Binding this target means answering several kinds of chemistry at once. A positively charged patch on one helix (Arg10, Arg13, Lys14) lies near a strand whose exposed face is largely nonpolar (Val131 to Phe136), and beside these run loops that offer aromatic rings, polar side chains and free backbone groups (His83 to Pro91, Leu137 to Gln139). A binder has to place acids, greasy side chains and hydrogen-bonding groups each against the right neighbor.

The target is a bacterial beta-hydroxyacyl-ACP dehydratase, an enzyme of fatty acid synthesis. The binder is an 89-residue helical minibinder. All structures and outcomes here are computed, with binding judged by a model's score for the interface, and nothing has been measured.

Target sequence: MNEAHETLLRRYRKKPIADIESLKERGSFAKLEYGRDAIERIIPHRAPFLLVDSLQGVDLTENEELIFGSRYIDPAEPLFAGHFPGHPVYPGSLQLEMGGQLGLCLTYFVVNKRTDIAPGAKPVSVLVTKVLGAMFLDQLLPGKTAQMIAKRLEYDGTFGTVLSQIISDGKICSVSIAEVMFLDE

Starting binder sequence: GSFFFFSAEIFKDQGEYFSEYAEEHGIENYPGLSDFMEEVMELIAEGNFEEALKLVEEFREKVKEEASEEKKEDLLELVQFAENFVYNL

A model of the two together, with the target as the first chain:
Amino acid sequence: MNEAHETLLRRYRKKPIADIESLKERGSFAKLEYGRDAIERIIPHRAPFLLVDSLQGVDLTENEELIFGSRYIDPAEPLFAGHFPGHPVYPGSLQLEMGGQLGLCLTYFVVNKRTDIAPGAKPVSVLVTKVLGAMFLDQLLPGKTAQMIAKRLEYDGTFGTVLSQIISDGKICSVSIAEVMFLDE
Amino acid sequence: GSFFFFSAEIFKDQGEYFSEYAEEHGIENYPGLSDFMEEVMELIAEGNFEEALKLVEEFREKVKEEASEEKKEDLLELVQFAENFVYNL
């Protein structure tokens, strides 16, 4: 992980990447009202491993592209029996997966240069290849709705990086940077 | 992904966060804090989560009983960050 990424992790463990209410007036911003059925048209994940419930907004400002989403943390998920008995907490590793899936959603809008999901949409051919850094700062609890933010950082034609945050009750639960690889068709 | 894909980088990042927080708040020289942070991270790396949480609770109680009012809140917050890290794993 390079120094720029370390700086971003230090910054965004303390504050949200962006506030959706502050972006609504931008011409580059679009409010989204997409649920799981629409998300399944732009990423390959499916229940029970589809970890994004809704897309709430996207901003396509060049080199500052970002997206907002959410996920309800259902207390009935079987994982809570084992993580941990007597103290249910949504695992940090699954928070990283949430951020990665949201990042793939962002990639669809960026690659296709649009703020809506087209009728014939198909997933962008992109893989999350590794976690470059992460911090786990607070507990994401069952019964809460996670707010999620993903921001595109870098792109060199083959590899890109995505900064993600998972937020609950105004507290940053995790922040991470992941590498993605673009697959040519 | 799963937890076993976490790299030594994530543990390093979390350890650096603890040290940076302590320095920013002027608590880095509190007796036993450095040993606490090192020991809890070592226990987590060994998969000894129950022992890590026991150490967290023991250190929390030490801070509640011994720390000055000026430093107590920041020390307890750092202890809480350690607990939060364990429960995310």
């Amino acid at each position: 992980m390079n120094e720029a990424h370390e700086t971003l992790l230090r910054r965004y463990r303390k504050k949200p990447i962006a506030d959706i209410e502050s972006l609504k007036e931008r011409g580059s911003f679009a409010k989204l009202e997409y649920g799981r059925d629409a998300i399944e048209r732009i990423i390959p994940h499916r229940a029970p491993f589809l970890l994004v419930d809704s897309l709430q907004g996207v901003d396509l400002t060049e080199n500052e592209e970002l997206i907002f989403g959410s996920r309800y943390i259902d207390p009935a998920e079987p994982l809570f029996a084992g993580h941990f008995p007597g103290h249910p907490v949504y695992p940090g590793s699954l928070q990283l997966e949430m951020g990665g899936q949201l990042g793939l959603c962002l990639t669809y809008f960026v690659v296709n240069k649009r703020t809506d999901i087209a009728p014939g949409a198909k997933p962008v051919s992109v893989l999350v290849t590794k976690v470059l850094g992460a911090m786990f700062l607070d507990q994401l609890l069952p019964g809460k709705t996670a707010q999620m933010i993903a921001k595109r950082l870098e792109y060199d034609g083959t590899f890109g990086t995505v900064l993600s945050q998972i937020i609950s009750d105004g507290k940053i639960c995790s922040v991470s940077i992941a590498e993605v690889m673009f697959l040519d068709e | 992904g799963s937890f076993f894909f976490f790299s030594a980088e994530i543990f390093k990042d979390q350890g650096e966060y603890f040290s940076e927080y302590a320095e920013e708040h002027g608590i880095e020289n509190y007796p036993g804090l450095s040993d606490f942070m090192e020991e809890v991270m070592e226990l987590i790396a060994e998969g000894n989560f129950e022992e890590a949480l026991k150490l967290v609770e023991e250190f929390r109680e030490k801070v509640k009983e011994e720390a000055s009012e000026e430093k107590k809140e920041d020390l307890l917050e750092l202890v809480q960050f350690a607990e939060n890290f364990v429960y995310n794993l």

In the starting model, binder helix 1 runs past the charged patch and the strand, while helix 4 meets the loops and the start of the helix at Gly92. The starting binder is the first incumbent. Each round compares a variant with the incumbent of that moment.

## Round 1: Ser2, Tyr87 and Asn88

Three substitutions come together: Ser2 to His, Tyr87 to His and Asn88 to His. Ser2, in the N-terminal loop, only grazes target Ser93. Tyr87, on helix 4, packs against target Phe84, His87, Val89 and Gln139. Its neighbor Asn88 packs on Gly92 and Phe136, and its side chain hydrogen-bonds to Gln95 and to the backbone of Asp138; its own backbone also bonds with that of Gly92.

Predicted affinity decreases sharply, and the incumbent stays. The model finds no trustworthy placement for the three histidines, so the contacts cannot say which substitution does the harm.

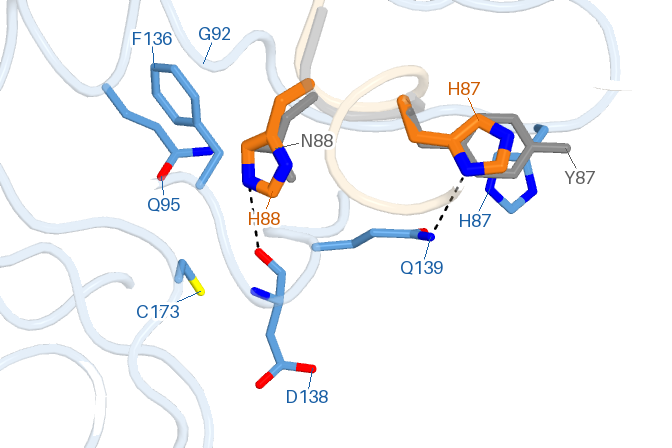
Tyr87 to His and Asn88 to His near target residues His87, Gly92, Gln95, Phe136 and Asp138, with old side chains gray, new ones orange and the target blue. The close-ups each come from a single predicted structure, whose polar contacts are dashed; the text follows the consensus of the predictions, so the two can differ.

## Round 2: Lys12, Gln14 and Tyr87

This round combines Lys12 to Arg, Gln14 to Leu and Tyr87 to Gln. On helix 1, Lys12 lightly touches target Glu6, and the side chain of Gln14 hydrogen-bonds to the backbone of Phe136. Tyr87 is still the aromatic contact described above.

The variant is predicted to bind far worse and is set aside. Arg12 and Leu14 hold no lasting contact with the target, and Gln87 keeps His87, Val89 and Gln139 but loses Phe84. Leucine cannot replace glutamine's hydrogen bond, which may contribute, but the three effects are not separated.

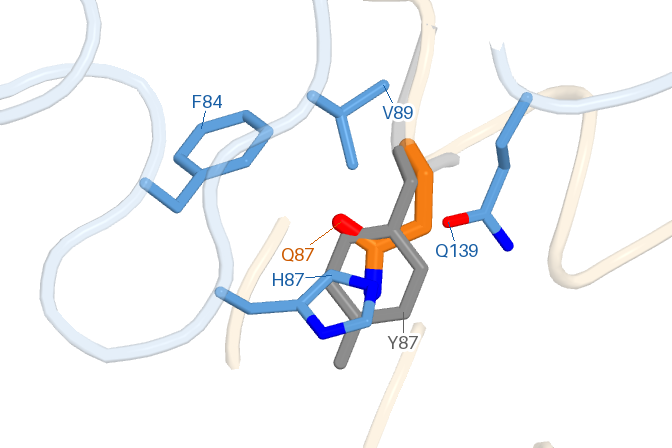
Tyr87 to Gln beside target residues Phe84, His87, Val89 and Gln139.

## Round 3: Asn88 to Met

Here Asn88 changes alone, from a compact polar residue to a longer, nonpolar one. The asparagine has the packing and hydrogen bonds listed in the first round.

By the score, the variant is far inferior, so Asn88 remains. Met88 keeps the backbone bond to Gly92 and packs on Phe136, Asp138 and Gln139, yet the side-chain hydrogen bonds to Gln95 and Asp138 are gone. Their loss is a likely part of the cost, since methionine's side chain is a poor substitute for an amide.

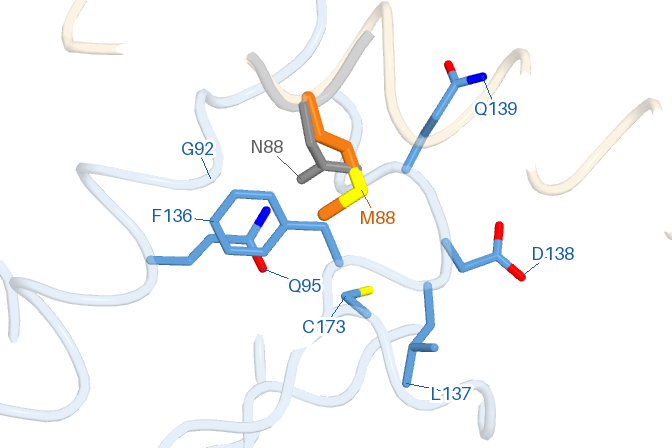
Asn88 to Met near target residues Gly92, Gln95, Phe136, Asp138 and Gln139.

## Round 4: Asn84 to Gly

Asn84 sits one turn before Asn88 on helix 4. Its side chain hydrogen-bonds to the backbone of target Leu137 and to Gln139, and it packs on Leu137, Asp138 and Gln139. The substitution is to glycine.

A large drop in predicted affinity follows, and the incumbent is kept. No reliable pose emerges for Gly84. The probable reason is simple: glycine has no side chain with which to make those contacts.

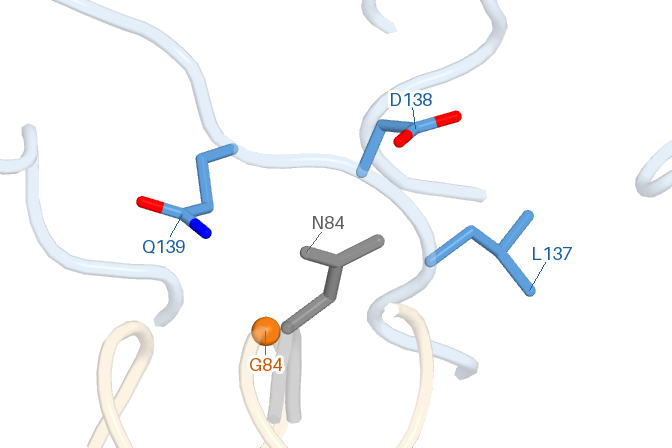
Asn84 to Gly beside target residues Leu137, Asp138 and Gln139.

## Round 5: Phe49 to Arg

Phe49, on helix 3, packs against target Phe84. The substitution exchanges its ring for a long, charged side chain.

Predicted affinity is essentially unchanged, and the incumbent stays. Arg49 still packs on Phe84, which may be why the exchange is tolerated, and Phe4 of the binder gains a contact with target Leu96.

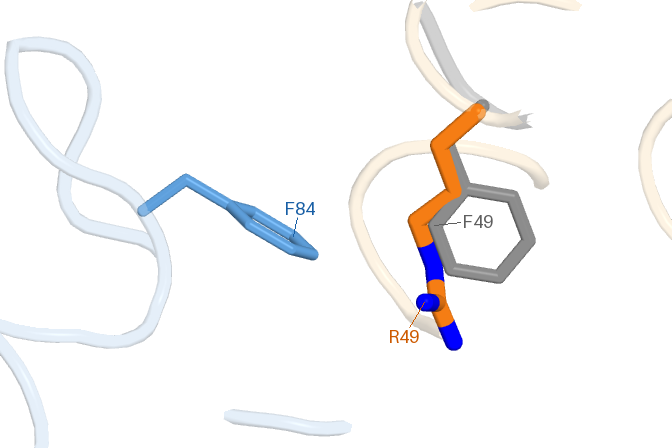
Phe49 to Arg against target residue Phe84.

## Round 6: Gly1 to His

Gly1, at the binder's N-terminus, makes only a passing contact with target Ser93. It becomes histidine.

The score barely distinguishes the two designs, so glycine is retained. His1 finds no stable partner on the target, consistent with a chain end that adds little.

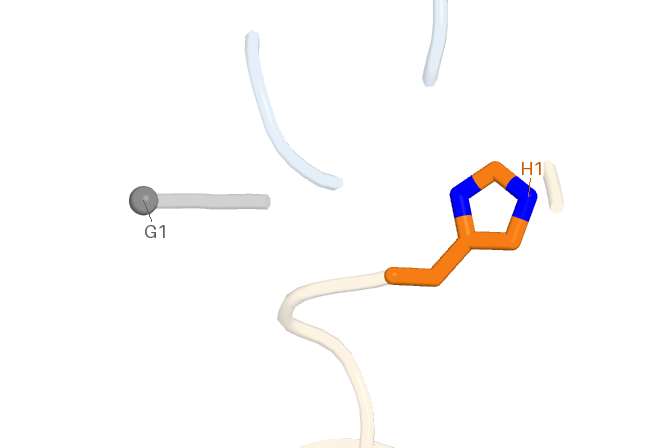
Gly1 to His at the binder's N-terminus, with the old binder laid onto the new pose and no target residue close enough to be drawn.

## Round 7: Glu16 to Ser

Glu16 on helix 1 lies close to target Glu6, a pairing of like charges. Serine is smaller and uncharged.

The variant is predicted to bind about as well as the incumbent, which is not replaced. Ser16 has no steady contact with the target. Removing the like charge brings no visible gain, so the repulsion is probably weak.

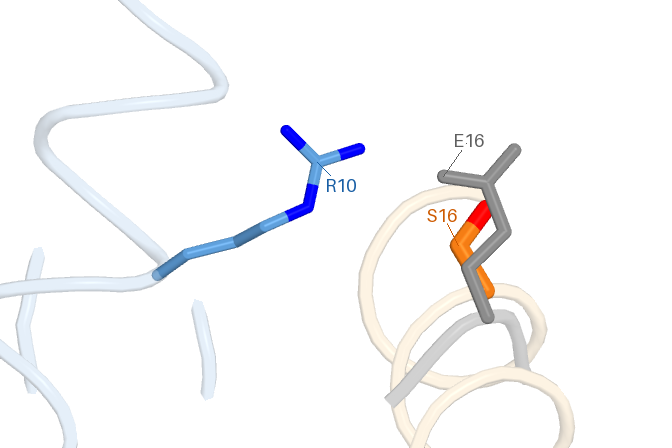
Glu16 to Ser, with target residue Arg10 nearby.

## Round 8: Glu9, Asp13 and Glu20

Three acids on helix 1 change together: Glu9 to Gln, Asp13 to Asn and Glu20 to Asp. Glu9 brushes target Met1 and Leu132. Asp13 packs on Met135. Glu20 packs on Arg10 and forms salt bridges with Arg10 and Arg13.

Predicted affinity increases, and this triple variant becomes the incumbent. Asn13 keeps Met135 and adds a side-chain hydrogen bond to the backbone of Ala134. Asp20 preserves both salt bridges, now packing on Arg13, while Glu24 gains a salt bridge with Arg13. Gln9 still makes only light contact. The new hydrogen bond is a plausible source of the gain, but the round does not isolate it.

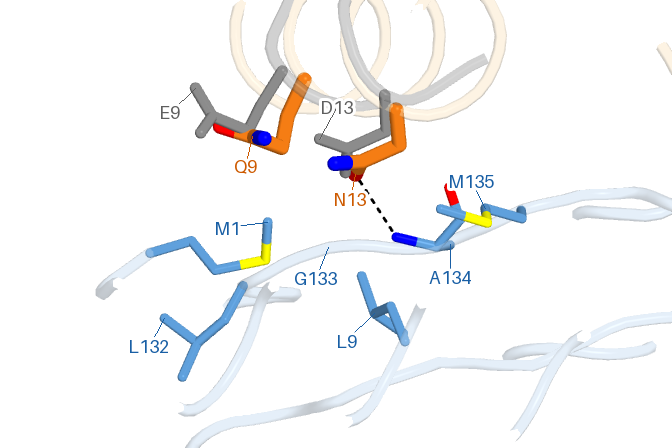
Glu9 to Gln and Asp13 to Asn near target residues Met1, Leu132, Gly133, Ala134 and Met135.

## Round 9: Asp20, Tyr87 and Leu89

On the new incumbent, Asp20 becomes Asn, Tyr87 becomes Phe and Leu89 becomes Lys. Asp20 holds the salt bridges to Arg10 and Arg13, Tyr87 packs among the loop residues, and Leu89, at the C-terminus, packs on target Phe136.

The combination is inferior by the score and is not carried forward. Phe87 retains every packing contact of the tyrosine. Asn20 loses its hold on the arginines, and Lys89 leaves Phe136 for a slight touch on His83. Loss of charge pairing at 20 and of nonpolar contact at 89 could each contribute; their shares are unknown.

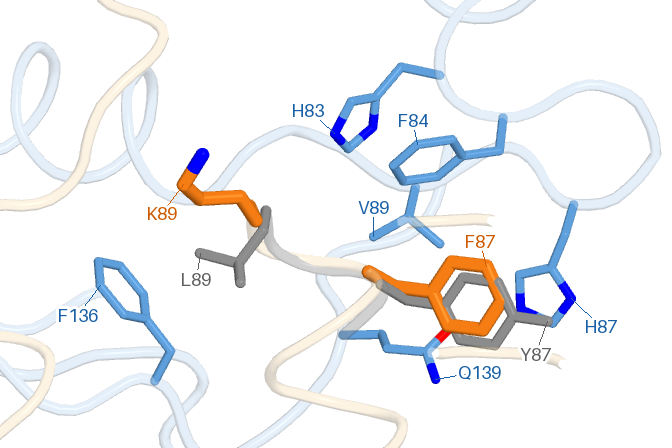
Tyr87 to Phe and Leu89 to Lys near target residues His83, Phe84, His87, Val89, Phe136 and Gln139.

## Round 10: Glu50 to Gln

Glu50, on helix 3, has no steady contact with the target. Glutamine keeps a similar size but removes the charge.

No meaningful change in predicted affinity results, and Glu50 stays. Gln50 is equally remote from the target, which fits the flat outcome.

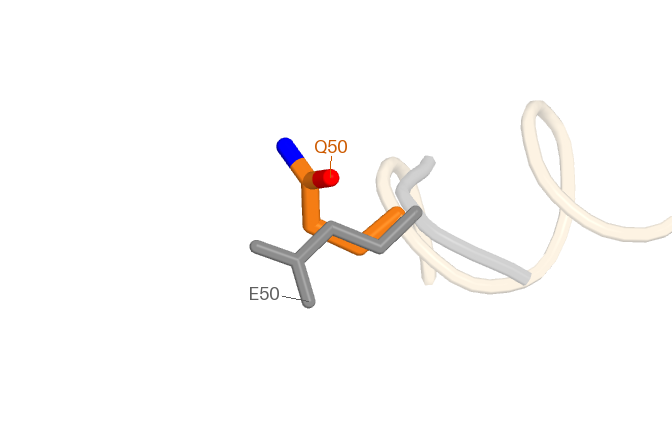
Glu50 to Gln on helix 3, with no target residue close enough to be drawn.

## Round 11: Ile10, Gln14 and Asn88

The substitutions are Ile10 to Arg, Gln14 to Glu and Asn88 to Phe. In the incumbent, Ile10 packs on target Ala134 and Phe136, Gln14 hydrogen-bonds to the backbone of Phe136, and Asn88 has its full set of contacts.

The variant is predicted to bind much worse, leaving the incumbent in place. None of the three new side chains has a dependable position. Putting a charge where Ile10 met nonpolar neighbors is one plausible problem, but the loss cannot be divided among the three.

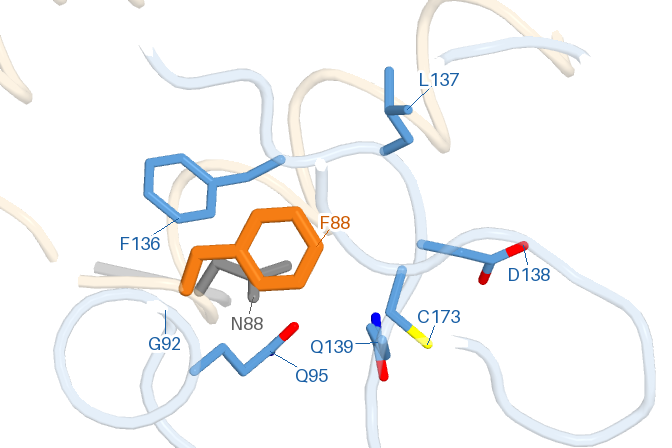
Asn88 to Phe near target residues Gly92, Gln95, Phe136, Leu137 and Asp138.

## Round 12: Tyr17, Asn84 and Asn88

Tyr17 to Phe is joined by Asn84 to Asp and Asn88 to Ser. Tyr17 packs on target Arg13, Met135 and Leu137. The two asparagines hold the hydrogen bonds already described.

Predicted affinity decreases, and all three revert. Phe17 makes the same contacts as Tyr17. Asp84 keeps Gln139 but loses the bond to the Leu137 backbone and brings a like charge near Asp138. Ser88 keeps the backbone bond to Gly92 and packing on Phe136, but not the bonds to Gln95 and Asp138. The lost polar contacts are the likeliest cause, with no way to apportion blame.

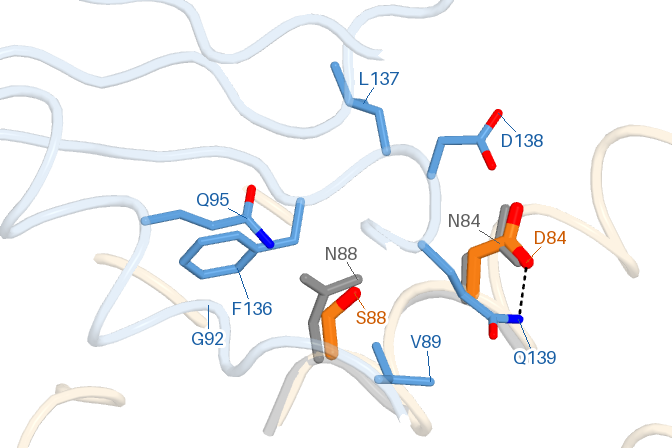
Asn84 to Asp and Asn88 to Ser near target residues Gly92, Gln95, Phe136, Leu137, Asp138 and Gln139.

## Round 13: Asn88 to Gln

Asn88 now changes alone to glutamine, which has the same amide group on a longer side chain.

The result is a large loss in predicted affinity, and asparagine stays. Gln88 still bonds to Gln95 and to the backbones of Gly92 and Asp138, and still packs on Phe136. It loses packing on Gly92, while Phe6 loses Val131 and Leu89 loses Phe136. The extra length may disturb the fit, though these contacts do not fully explain so large a drop.

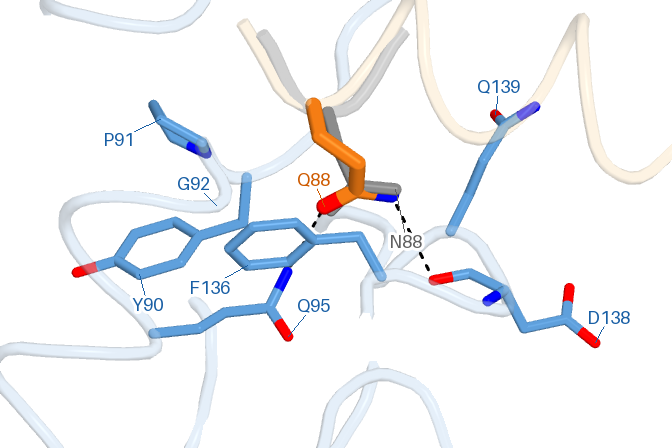
Asn88 to Gln near target residues Gly92, Gln95, Phe136 and Asp138.

## Round 14: Asn88 to Ile

The same asparagine is replaced by isoleucine, a branched, nonpolar residue.

Isoleucine is predicted to bind worse, and the incumbent remains. Ile88 packs on Phe136, Asp138 and Gln139 and keeps the backbone bond to Gly92, but it cannot form the side-chain hydrogen bonds to Gln95 and Asp138, a probable cost. The backbone of Leu89 gains a hydrogen bond to His83, which evidently does not compensate.

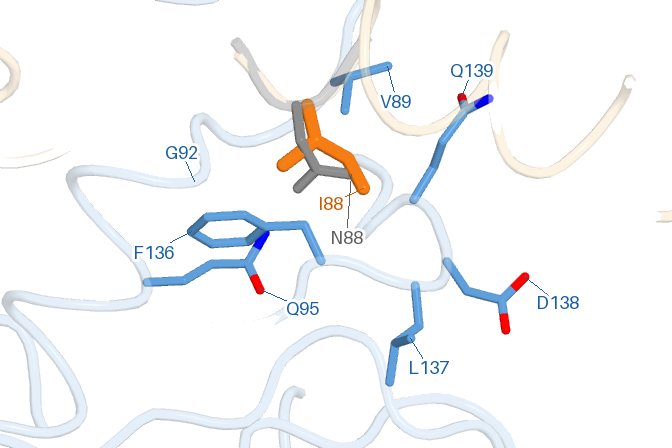
Asn88 to Ile near target residues Gly92, Gln95, Phe136, Asp138 and Gln139.

## Round 15: Tyr17 to Phe

Tyr17 to Phe is now tried by itself. The tyrosine packs on Arg13, Met135 and Leu137, and the substitution removes only its hydroxyl group.

Predicted affinity increases, and Phe17 enters the incumbent. It keeps all three contacts, although Phe6 loses Val131 and Ile10 loses Phe136. The hydroxyl has no hydrogen bond to the target in the model, so shedding a polar group beside nonpolar neighbors may help.

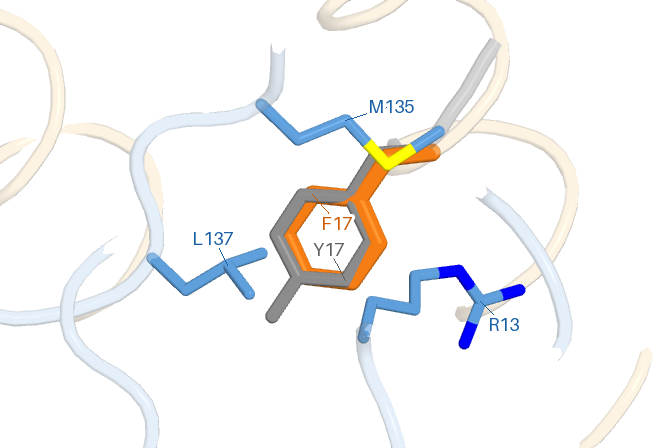
Tyr17 to Phe against target residues Arg13, Met135 and Leu137.

## Round 16: Phe81 to Val

Phe81, on helix 4, lightly touches target Leu137. Valine is smaller and lacks the ring.

The variant is predicted to bind worse, so Phe81 is kept. Val81 grazes both Phe136 and Leu137, so contacts with the target do not explain the decline.

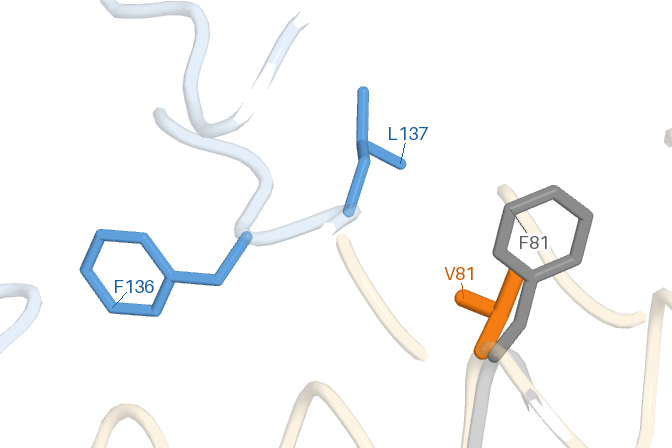
Phe81 to Val near target residues Phe136 and Leu137.

## What this target wants from a binder

The best design overall is the incumbent from the Tyr17 to Phe round. It differs from the start by Glu9 to Gln, Asp13 to Asn, Tyr17 to Phe and Glu20 to Asp, and its predicted affinity is far higher.

Final binder sequence: GSFFFFSAQIFKNQGEFFSDYAEEHGIENYPGLSDFMEEVMELIAEGNFEEALKLVEEFREKVKEEASEEKKEDLLELVQFAENFVYNL

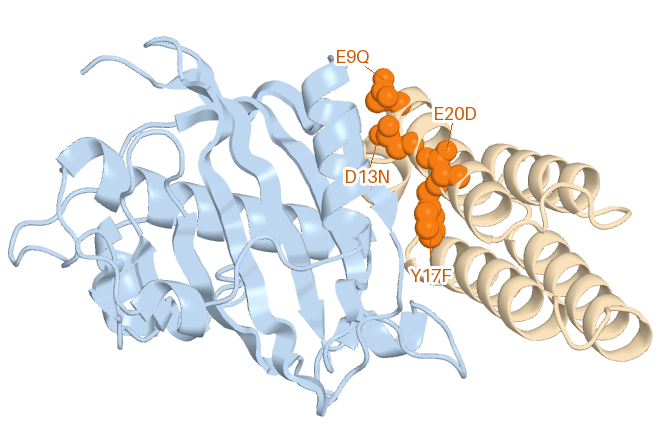
The whole final complex, with the target pale blue, the binder pale orange and the side chains that differ from the start shown as orange spheres.

The predictions favor asparagine at binder position 88 most clearly: methionine, glutamine and isoleucine each do worse alone, so neither greasy bulk nor a longer amide replaces it. Asparagine also suits position 84, where glycine alone is very costly; aspartate there was tried only in company. Along helix 1, the predictions favor phenylalanine at 17, facing Arg13, Met135 and Leu137. Acids at 20 and 24 match the target's Arg10, Arg13 and Lys14, and asparagine at 13 can reach the Ala134 backbone, but these preferences rest on combined changes or on modelled contacts.

Ile10, Gln14 and the aromatic residue at 87 make sensible contacts and are best kept until tested singly. Phe81 is worth keeping too, for reasons the interface does not show. Positions 1, 16, 49 and 50 tolerate the single changes tried, so they offer freedom more than affinity. What to avoid is trading the helix 4 asparagines for side chains that merely fill space, and, more tentatively, placing charge against the nonpolar strand or removing it opposite the arginines.